Interviewer: The target is a cupin 2 conserved barrel domain-containing protein from bacteria, and the binder is a nanobody. The site is a chemical patchwork: greasy and aromatic side chains sit on loops beside strands that carry both positive and negative charges. A binder has to fill the greasy parts without leaving charges unpaired. Here are the two chains, each numbered sequentially from its first residue.

Target: MNDEHQEPHVFRLLQGEALDIHRSSTGHVGRVFCGEGLEAVWVAKQQEVIDAAWFSQPTVDLLIILQGQLRVEFEQTHQESVVLEPGDLLVLPPHTQCRAYRWPRDRQEATIFLAVYPVRDEAPQPL

Starting binder: EVQLVESGGGLVQAGGSLRLSCVASGITIRKNRMAWYRQPPGNERDWVATIHRSSIYYADSVKGRFTVSRDNAKNTLYLQMNSLEPEDTATYYCWDQTFQIWGQGTLVTVSS

Predicted structure:
């Protein structure tokens, strides 16, 4: 959990330092920051699996690619799928139905990105 | 081991109510963005509701009929479903968006 006293802190995301990482259905995930109106989550896609679900966030969602490639498909638009590379930022408006996975799917290297989205009542809370 | 376990599904008559539970273990969900999804027979999973701290959001199709809530002491997410319709028939899944973990699902069948 991030420092509630708002002191500067460096997260070296590609080195895995100081992250509280948990296993997910497609790889690993760790919270980097939650407070001051936003949450940031580190995501590593490490599996060939594509979820059967179309995901829909009720808020804007920002995906910042750090390593590898991420393919994003969109369900009910004329919008073609995109492949994102390190340094790319994808802005997903609220209620955009999509799914994202490591690209190419059989690549051994994890795709790593940061997901950032708003949260209301945003000051960090004591545990 | 991190797990989300849903319960409370079953058969109910149209107009009836059910409350679903999702008990989390191995993580604390108090600060997480938690959601309910549902998968109608022969269809893909669709978003139902999201709760994140004090923010709560509903899909238009369930607004006013469904209520999501959380009991932090029990590390449990709830979905109260009222005025159920046959179109609500689906397997309901708990989703931890923050850590990207699915539960196993619980089946709800609404008979006309």
């Amino acid at each position: 959990m991030n420092d509630e006293h708002q002191e500067p802190h460096v997260f070296r995301l590609l080195q895995g330092e100081a992250l509280d990482i948990h296993r997910s259905s497609t790889g690993h995930v760790g919270r980097v920051f939650c407070g001051e109106g936003l949450e940031a989550v580190w995501v590593a896609k490490q599996q060939e699996v594509i979820d059967a679900a179309w995901f829909s966030q009720p808020t804007v969602d920002l995906l910042i690619i750090l390593q590898g490639q991420l393919r994003v498909e969109f369900e009910q638009t004329h919008q073609e799928s995109v492949v994102l590379e390190p340094g790319d930022l994808l802005v997903l408006p609220p209620h955009t139905q999509c799914r994202a996975y490591r690209w190419p799917r059989d690549r051994q290297e994890a795709t790593i990105f940061l997901a950032v989205y708003p949260v209301r009542d945003e000051a960090p809370q004591p545990l | 081991e991190v797990q989300l376990v849903e319960s409370g599904g079953g058969l109910v008559q149209a107009g009836g109510s059910l409350r679903l539970s999702c008990v989390a273990s191995g993580i604390t969900i108090r600060k997480n963005r938690m959601a309910w999804y549902r998968q109608p027979p022969g269809n893909e999973r669709d978003w139902v509701a999201t709760i994140h701290r004090s923010s709560i959001y509903y899909a238009d199709s369930v607004k006013g009929r469904f209520t999501v809530s959380r009991d932090n002491a029990k590390n449990t997410l709830y979905l109260q479903m009222n005025s159920l319709e046959p179109e609500d028939t689906a397997t309901y899944y708990c989703w931890d968006q923050t850590f990207q973990i699915w539960g196993q699902g619980t089946l709800v069948t609404v008979s006309s």

How does the starting design meet that surface?

Designer: Its aromatic residues cover the loops: the binder's Trp95 and Tyr37 lie against the target's Phe55, and its Tyr57 against Pro58. Arg33, in CDR1, reaches Gln57, Thr59 and Tyr117. In CDR3, Phe99 covers His22 and Arg31, while Gln100 reaches Val29 and Lys45. All of this is computational: the structures are models, and each change in binding is judged by how a structure predictor rates the interface, not by a laboratory measurement.

Interviewer: Take Y57H + F99W first, one substitution in CDR2 and one in CDR3. What happens?

Designer: Predicted binding is essentially unchanged, so the working design stays as it is. His57 still rests on the target's Pro58, as Tyr57 does. Trp99 keeps His22 and Arg31 and adds Asp20, Val29 and Gly30. A plausible reading is that one aromatic ring replaces another at both positions, though the pair can't show whether two small effects cancel.

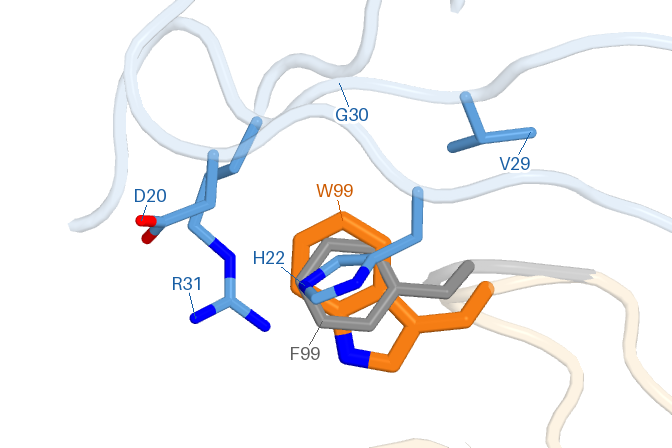
F99W in close-up, with the old side chain gray, the new one orange, and the target's Asp20, His22, Val29, Gly30 and Arg31 blue. These views use one predicted model apiece and draw its polar contacts as dashes; only those that persist from model to model count as bonds in the text.

Interviewer: Next is R30E, which reverses a charge in CDR1.

Designer: This mutant scores level with the working design, which is kept. Neither Arg30 nor Glu30 holds a steady contact with the target, so there is probably little for the charge to act on. Some contacts do shift elsewhere: the binder's Tyr37 trades Phe55 for Ala53, and Thr50 leaves Pro58.

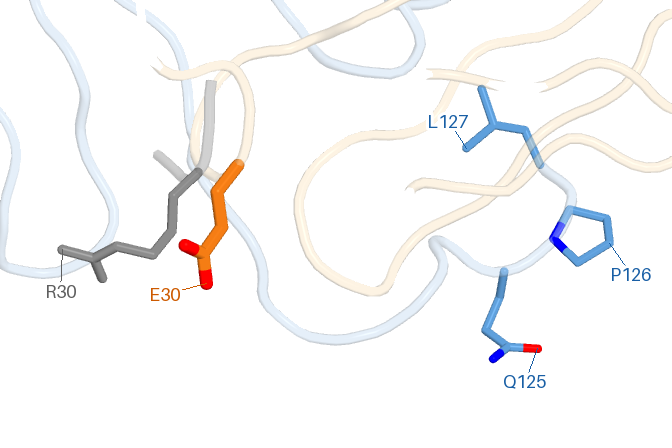
R30E in close-up, with the target's Gln125, Pro126 and Leu127.

Interviewer: And K31R, one position along, where the positive charge stays?

Designer: No real change in silico, and the working design stands. Lys31 touches the target's Met1 and forms a salt bridge with Glu4; Arg31 of the binder pairs with Asp3 instead. The target's first few residues offer more than one acidic partner, so either basic side chain seems able to find one.

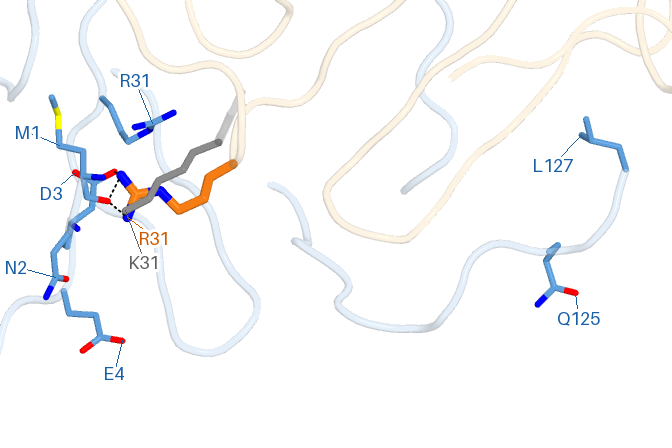
K31R in close-up, with the target's Met1, Asn2, Asp3, Glu4, Arg31, Gln125 and Leu127.

Interviewer: R30F + T98A puts a ring in CDR1 and trims a CDR3 side chain.

Designer: It underperforms by a wide margin in silico, and the working design is kept. Thr98 starts out hydrogen-bonded to the target's Glu39, and alanine's side chain can't make that bond. That may contribute, but R30F comes along with it and no mutant separates the two. The model also gives no trustworthy placement for this variant, so its new contacts can't be read.

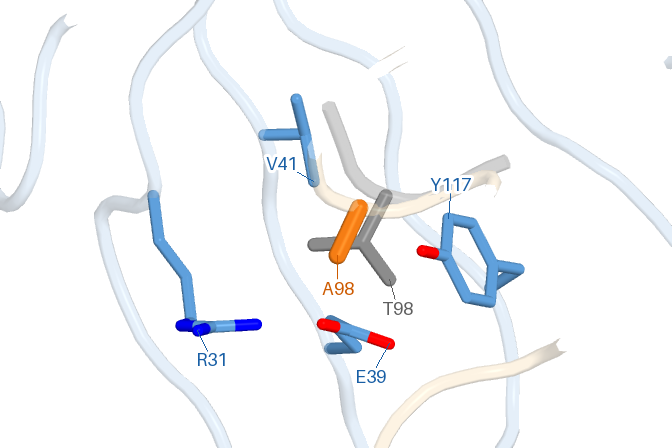
T98A in close-up, with the target's Arg31, Glu39, Val41 and Tyr117.

Interviewer: What about H52L + Q97N, in CDR2 and CDR3?

Designer: Predicted binding is improved, and this pair becomes the working design. His52 lies on the target's Tyr117 and Val119; Leu52 makes only light contact with Thr59, Val119 and Arg120. At the other position, Gln97 merely rests on Gln57, whereas Asn97 hydrogen-bonds to it. That new bond is a possible source of the gain, but the two substitutions are never tested apart.

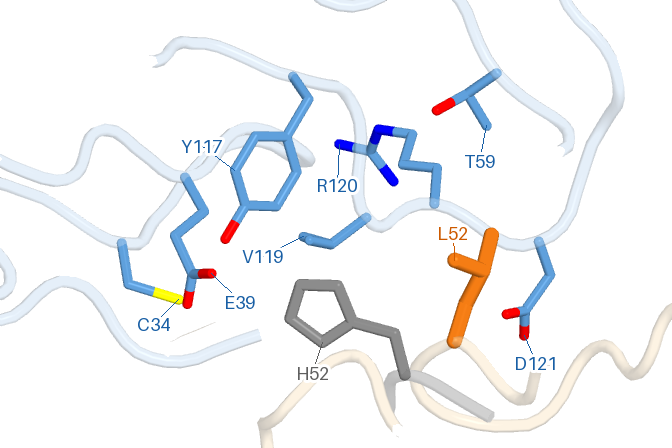
H52L in close-up, with the target's Cys34, Glu39, Thr59, Tyr117, Val119, Arg120 and Asp121.

Interviewer: On that new background, S55G removes a small polar side chain from CDR2.

Designer: Computed binding goes down, so the mutant is dropped. In the working design Ser55 hydrogen-bonds to the target's Asp121 through both backbone and side chain, and Gly55 keeps no steady contact. Glycine has no side chain to hold the loop's place there, which probably explains much of the loss. Thr98 also loses its bond to Glu39.

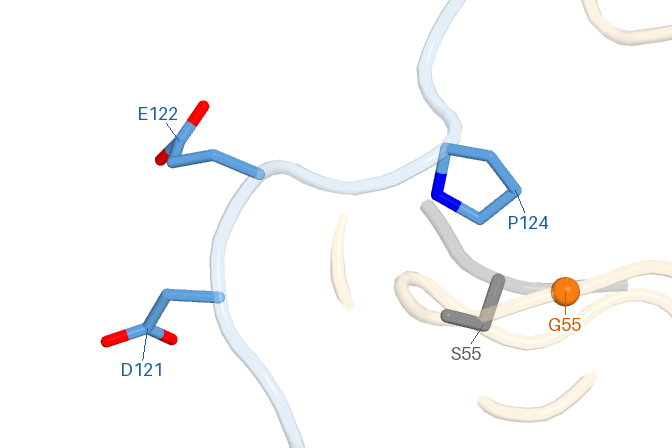
S55G in close-up, with the target's Asp121, Glu122 and Pro124.

Interviewer: Does R53G, close by in CDR2, behave the same way?

Designer: No, predicted binding holds steady, and the working design carries on unaltered. Arg53 only grazes the target's Cys34, Val119 and Asp121 to begin with, and Gly53 still grazes Asp121. With so little contact at stake, removing the long side chain seems to cost little. Leu52 also settles more firmly on Val119.

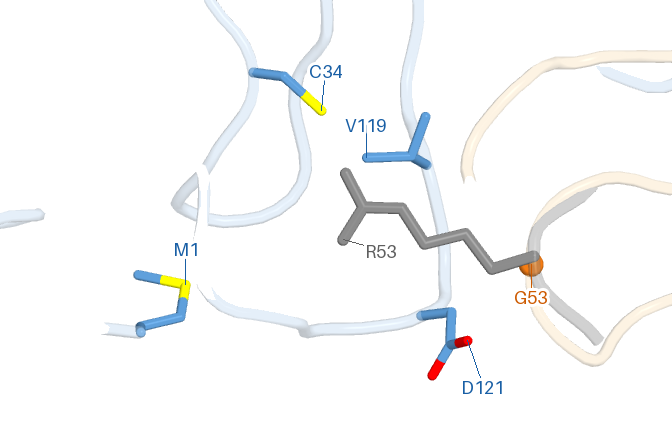
R53G in close-up, with the target's Met1, Cys34, Val119 and Asp121.

Interviewer: R33E + T98Y reverses the charge at Arg33 and enlarges Thr98.

Designer: A large predicted loss, and the working design remains. Arg33 hydrogen-bonds to the target's Gln57 and Thr59, lies on Tyr117 and forms a salt bridge with Asp61. Glutamate would set a negative charge facing that aspartate, a likely problem. T98Y could contribute too, since Thr98 bonds to Glu39, and the pair can't be untangled. The variant's own pose is too uncertain to interpret.

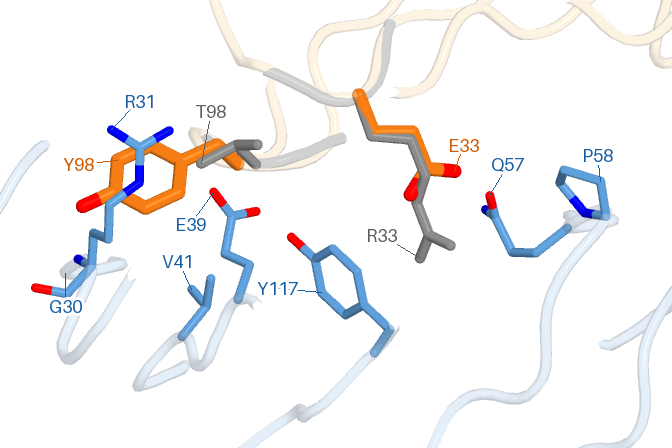
R33E and T98Y laid onto the earlier design's pose, with the target's Gly30, Arg31, Glu39, Val41, Gln57, Pro58 and Tyr117.

Interviewer: Now Q100F, which swaps a polar CDR3 side chain for a greasy ring.

Designer: It neither outperforms nor underperforms in silico, and the working design stays put. Gln100 touches the target's Val29 and hydrogen-bonds to Lys45 and to the backbone at Ser25. Phe100 gives up those bonds but covers both Val29 and Val43. Greasy contact may be making up for the lost polar contacts.

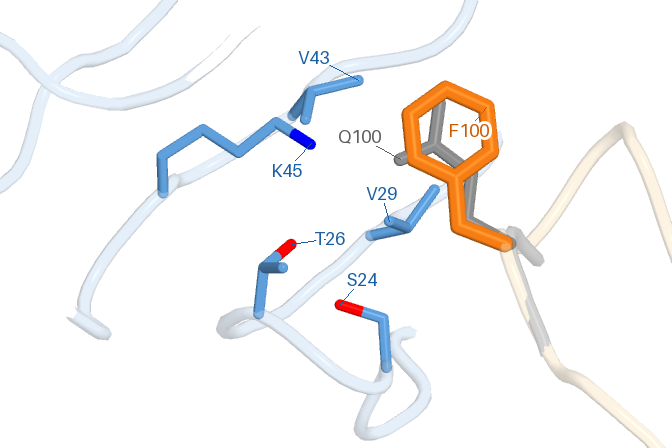
Q100F in close-up, with the target's Ser24, Thr26, Val29, Val43 and Lys45.

Interviewer: R33Y returns to the CDR1 arginine, this time alone.

Designer: The mutant is predicted to bind worse and isn't carried forward. Tyr33 keeps its hydrogen bond to the target's Gln57 and its contact with Tyr117, and it gains Pro58. It loses the hydrogen bond to Thr59 and the salt bridge with Asp61. The likely reason is that tyrosine brings no positive charge for that aspartate.

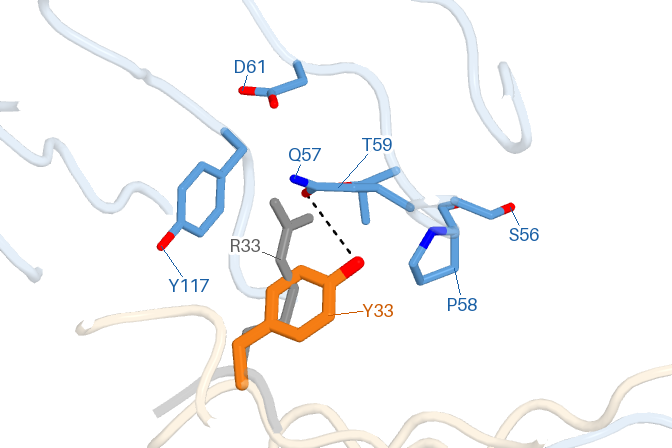
R33Y in close-up, with the target's Ser56, Gln57, Pro58, Thr59, Asp61 and Tyr117.

Interviewer: L52D then puts a negative charge where the working design has leucine.

Designer: Predicted binding is improved, and Asp52 joins the working design. Leu52 has only light contacts with the target's Thr59, Val119 and Arg120, while Asp52 sits against Val119. An acidic side chain may suit the neighborhood of Arg120, although the model shows no salt bridge between them. Arg33 rearranges as well, gaining Pro58 and a hydrogen bond to the backbone of Pro118 but losing its salt bridge with Asp61.

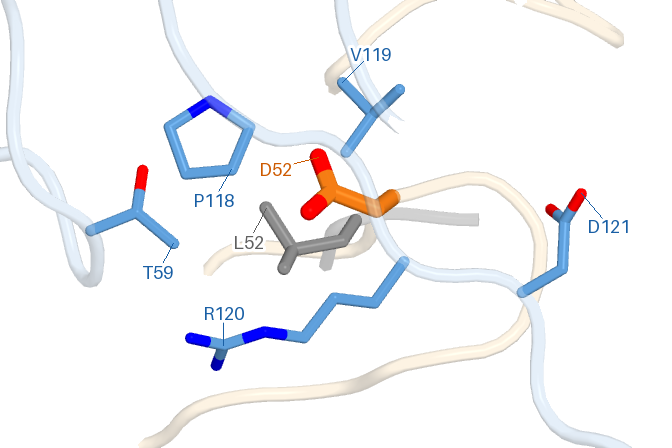
L52D in close-up, with the target's Thr59, Pro118, Val119, Arg120 and Asp121.

Interviewer: S55K revisits the serine in CDR2, now with a long, charged side chain.

Designer: This one outperforms the working design in silico and replaces it. Ser55 hydrogen-bonds to the backbone of the target's Arg120; Lys55 lies along that arginine instead. Two positive charges side by side don't look like an obvious gain, so the extra reach of lysine is the more plausible help. Lys31 gives up a salt bridge with Asp3 but gains a backbone hydrogen bond to the target's Arg31.

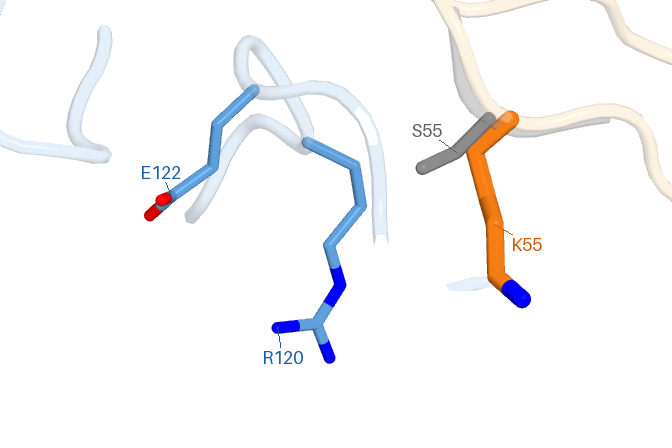
S55K in close-up, with the target's Arg120 and Glu122.

Interviewer: With Lys55 in place, Y57L + W95M replaces two aromatic side chains with flexible greasy ones.

Designer: Computed binding goes down sharply, and the working design is retained. Leu57 still touches the target's Pro58 and adds His95, and Met95 still touches Phe55. But the binder's Tyr37 loses Phe55 and its bond to the backbone of Ser56, and Arg33 loses its bond at Pro118. Losing two flat rings from an aromatic, proline-rich surface may be the cause, with no way to divide the blame.

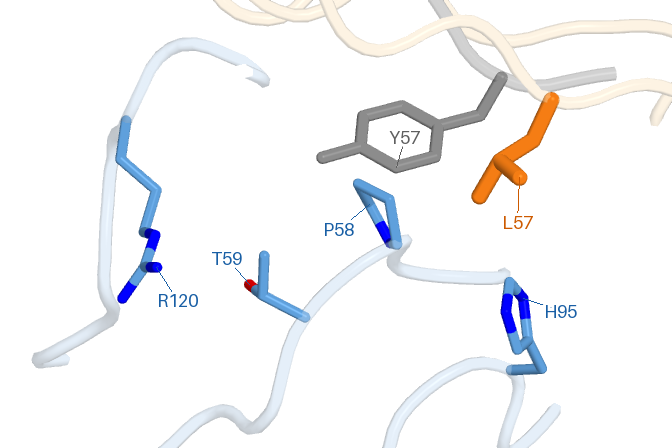
Y57L in close-up, with the target's Pro58, Thr59, His95 and Arg120.

Interviewer: F99S shrinks the CDR3 phenylalanine to a small polar residue.

Designer: There is a large predicted loss, so Phe99 stays. It covers the target's Asp20, His22, Val29 and Arg31, while Ser99 only brushes Arg23, Ser24 and Val29. Serine is probably too small to fill that space. Framework contacts with Ala52, from the binder's Glu44 and Arg45, disappear too.

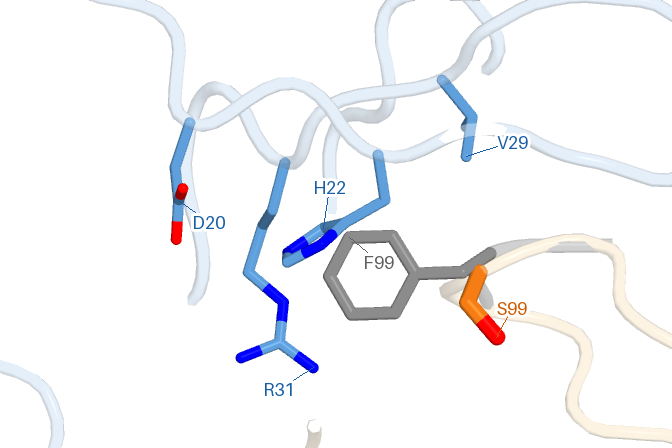
F99S in close-up, with the target's Asp20, His22, Val29 and Arg31.

Interviewer: D52N keeps almost the same shape in CDR2 but removes the charge.

Designer: It is predicted to bind far worse, and Asp52 is kept. The local contacts don't explain this. Asp52 only skims the target's Pro118, Val119 and Arg120, while Asn52 sits closer on Val119 and hydrogen-bonds to the backbone of Pro118. Arg33 even regains its salt bridge with Asp61, though it loses its bonds to Thr59 and Pro118. What clearly goes missing is the negative charge near Arg120, so that is the best guess.

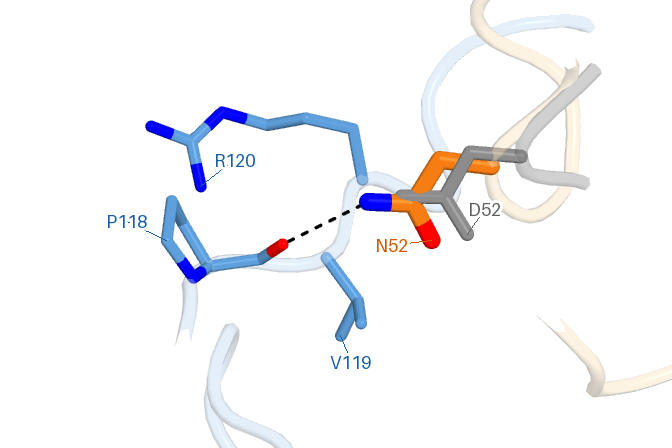
D52N in close-up, with the target's Pro118, Val119 and Arg120.

Interviewer: D52N + F99Y repeats that substitution and adds a hydroxyl to the CDR3 ring.

Designer: Again the mutant falls far short of the working design in silico, and it is set aside. Tyr99 hydrogen-bonds to the target's Asp20 and keeps His22 and Val29, but it lets go of Arg31. Since D52N alone already brings a large predicted loss, this result says little about F99Y. It shows only that the tyrosine doesn't rescue the pair.

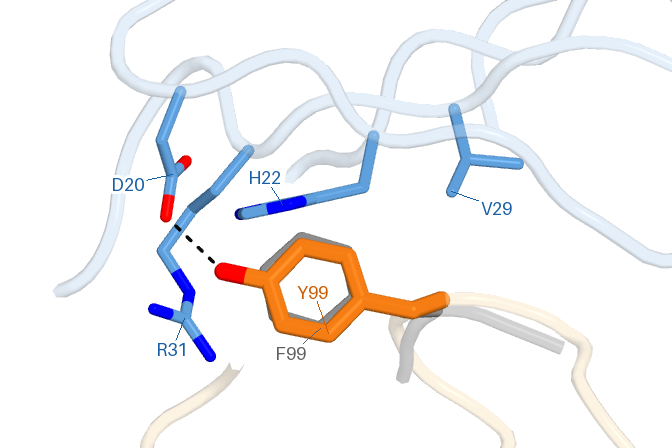
F99Y in close-up, with the target's Asp20, His22, Val29 and Arg31.

Interviewer: D52V + S54E moves the negative charge two places along CDR2.

Designer: Predicted binding is greatly reduced, and the working design holds. Val52 rests on the target's Val119, yet Glu54 finds no steady contact where Ser54 lightly touches Arg120, Asp121 and Glu122. Position 52 loses its charge here as it does in D52N, which fits the same inference, but S54E may add harm of its own.

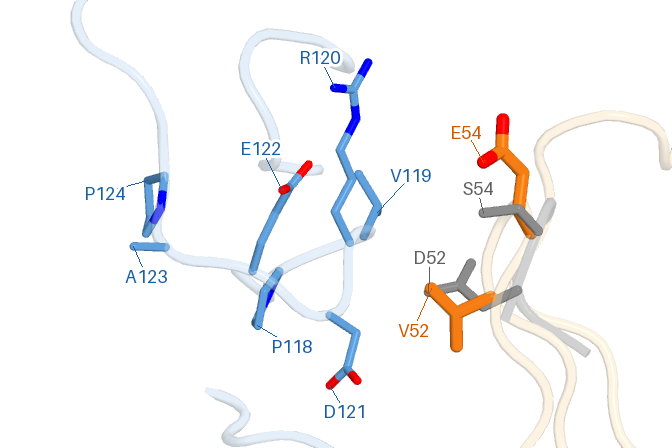
D52V and S54E in close-up, with the target's Pro118, Val119, Arg120, Asp121, Glu122, Ala123 and Pro124.

Interviewer: Q100N shortens the CDR3 glutamine by one carbon.

Designer: That is a large predicted loss, and Gln100 stays. Asn100 keeps the backbone pairing with the target's Ser25 and gains hydrogen bonds to Ser25 and Asp51. It gives up Val29 and Lys45, however. Phe100 also lacks the Lys45 bond but keeps Val29, so the shorter side chain's failure to cover that valine is the likelier problem.

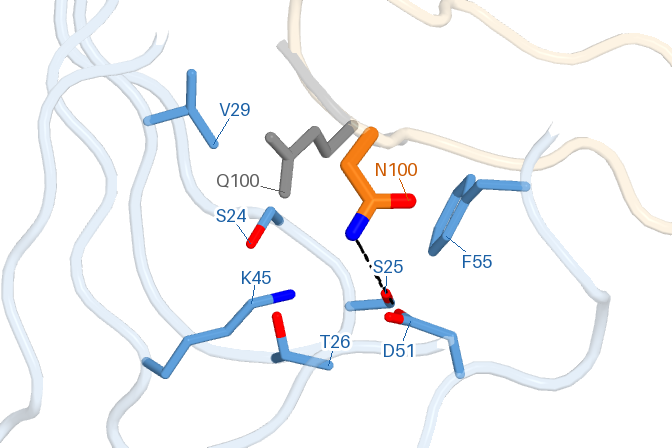
Q100N in close-up, with the target's Ser24, Ser25, Thr26, Val29, Lys45, Asp51 and Phe55.

Interviewer: And R33V, with a small greasy side chain in place of the arginine?

Designer: It underperforms badly in silico, and Arg33 is retained. In the working design Arg33 hydrogen-bonds to the target's Gln57, Thr59 and the backbone of Pro118, and it covers Pro58 and Tyr117. Val33 only grazes Tyr117 and Val119. Valine is short and can't form side-chain hydrogen bonds, which plausibly accounts for the drop.

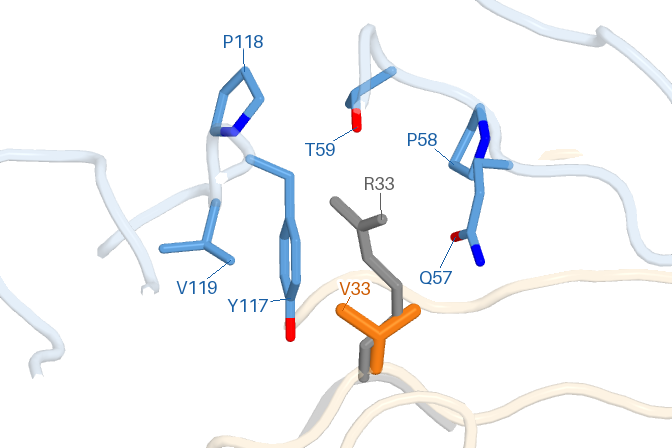
R33V in close-up, with the target's Gln57, Pro58, Thr59, Tyr117, Pro118 and Val119.

Interviewer: Where does that leave the working design?

Designer: The best design overall is the S55K mutant, which differs from the start by H52D, S55K and Q97N. It is predicted to bind far better than the starting design, and its modelled interface is confident.

Final binder: EVQLVESGGGLVQAGGSLRLSCVASGITIRKNRMAWYRQPPGNERDWVATIDRSKIYYADSVKGRFTVSRDNAKNTLYLQMNSLEPEDTATYYCWDNTFQIWGQGTLVTVSS

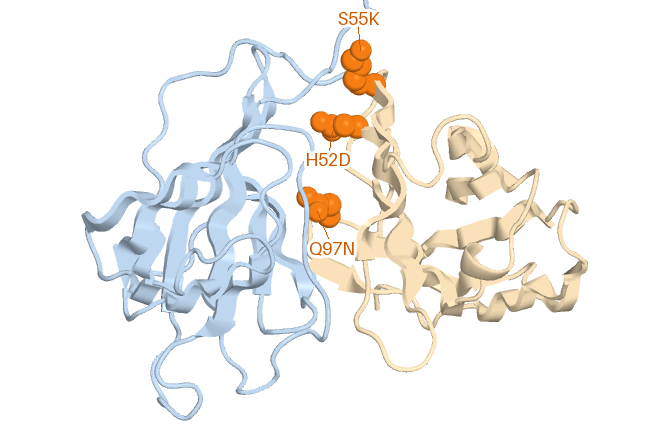
The whole final complex, with the target pale blue, the binder pale orange, and the side chains that differ from the start shown as orange spheres.

Interviewer: So what does this target want from a binder?

Designer: The predictions favor an arginine at position 33, long and positively charged, reaching the target's Gln57, Thr59 and Pro118. Tyrosine, valine and, in a pair, glutamate all do worse there. Position 99 favors a large aromatic over His22, Val29 and Arg31: tryptophan is tolerated alongside Y57H, serine is not, and tyrosine remains unresolved. Position 100 needs enough length to cover Val29, so glutamine serves and asparagine does not; phenylalanine matches glutamine, but only on an earlier background.

In CDR2, the predictions favor a negative charge at position 52, near Arg120, and a long side chain at 55, where lysine beats serine and glycine does worse than serine. Asparagine at 97 arrives in a successful pair, so its own share is unknown. Tyr57 and Trp95 look worth keeping as aromatics against Pro58 and Phe55, though only their joint loss is tested, and histidine at 57 is tolerated alongside F99W. Thr98 also deserves caution, because both mutants that change it do badly, each with a second substitution.

Positions 30, 31 and 53 look more forgiving, at least on the backgrounds tested. The things to avoid are losing the charge at 33 or 52, shrinking the side chains at 99 or 100, and judging a substitution by its contact count: D52N gains contacts nearby and is still predicted to bind far worse.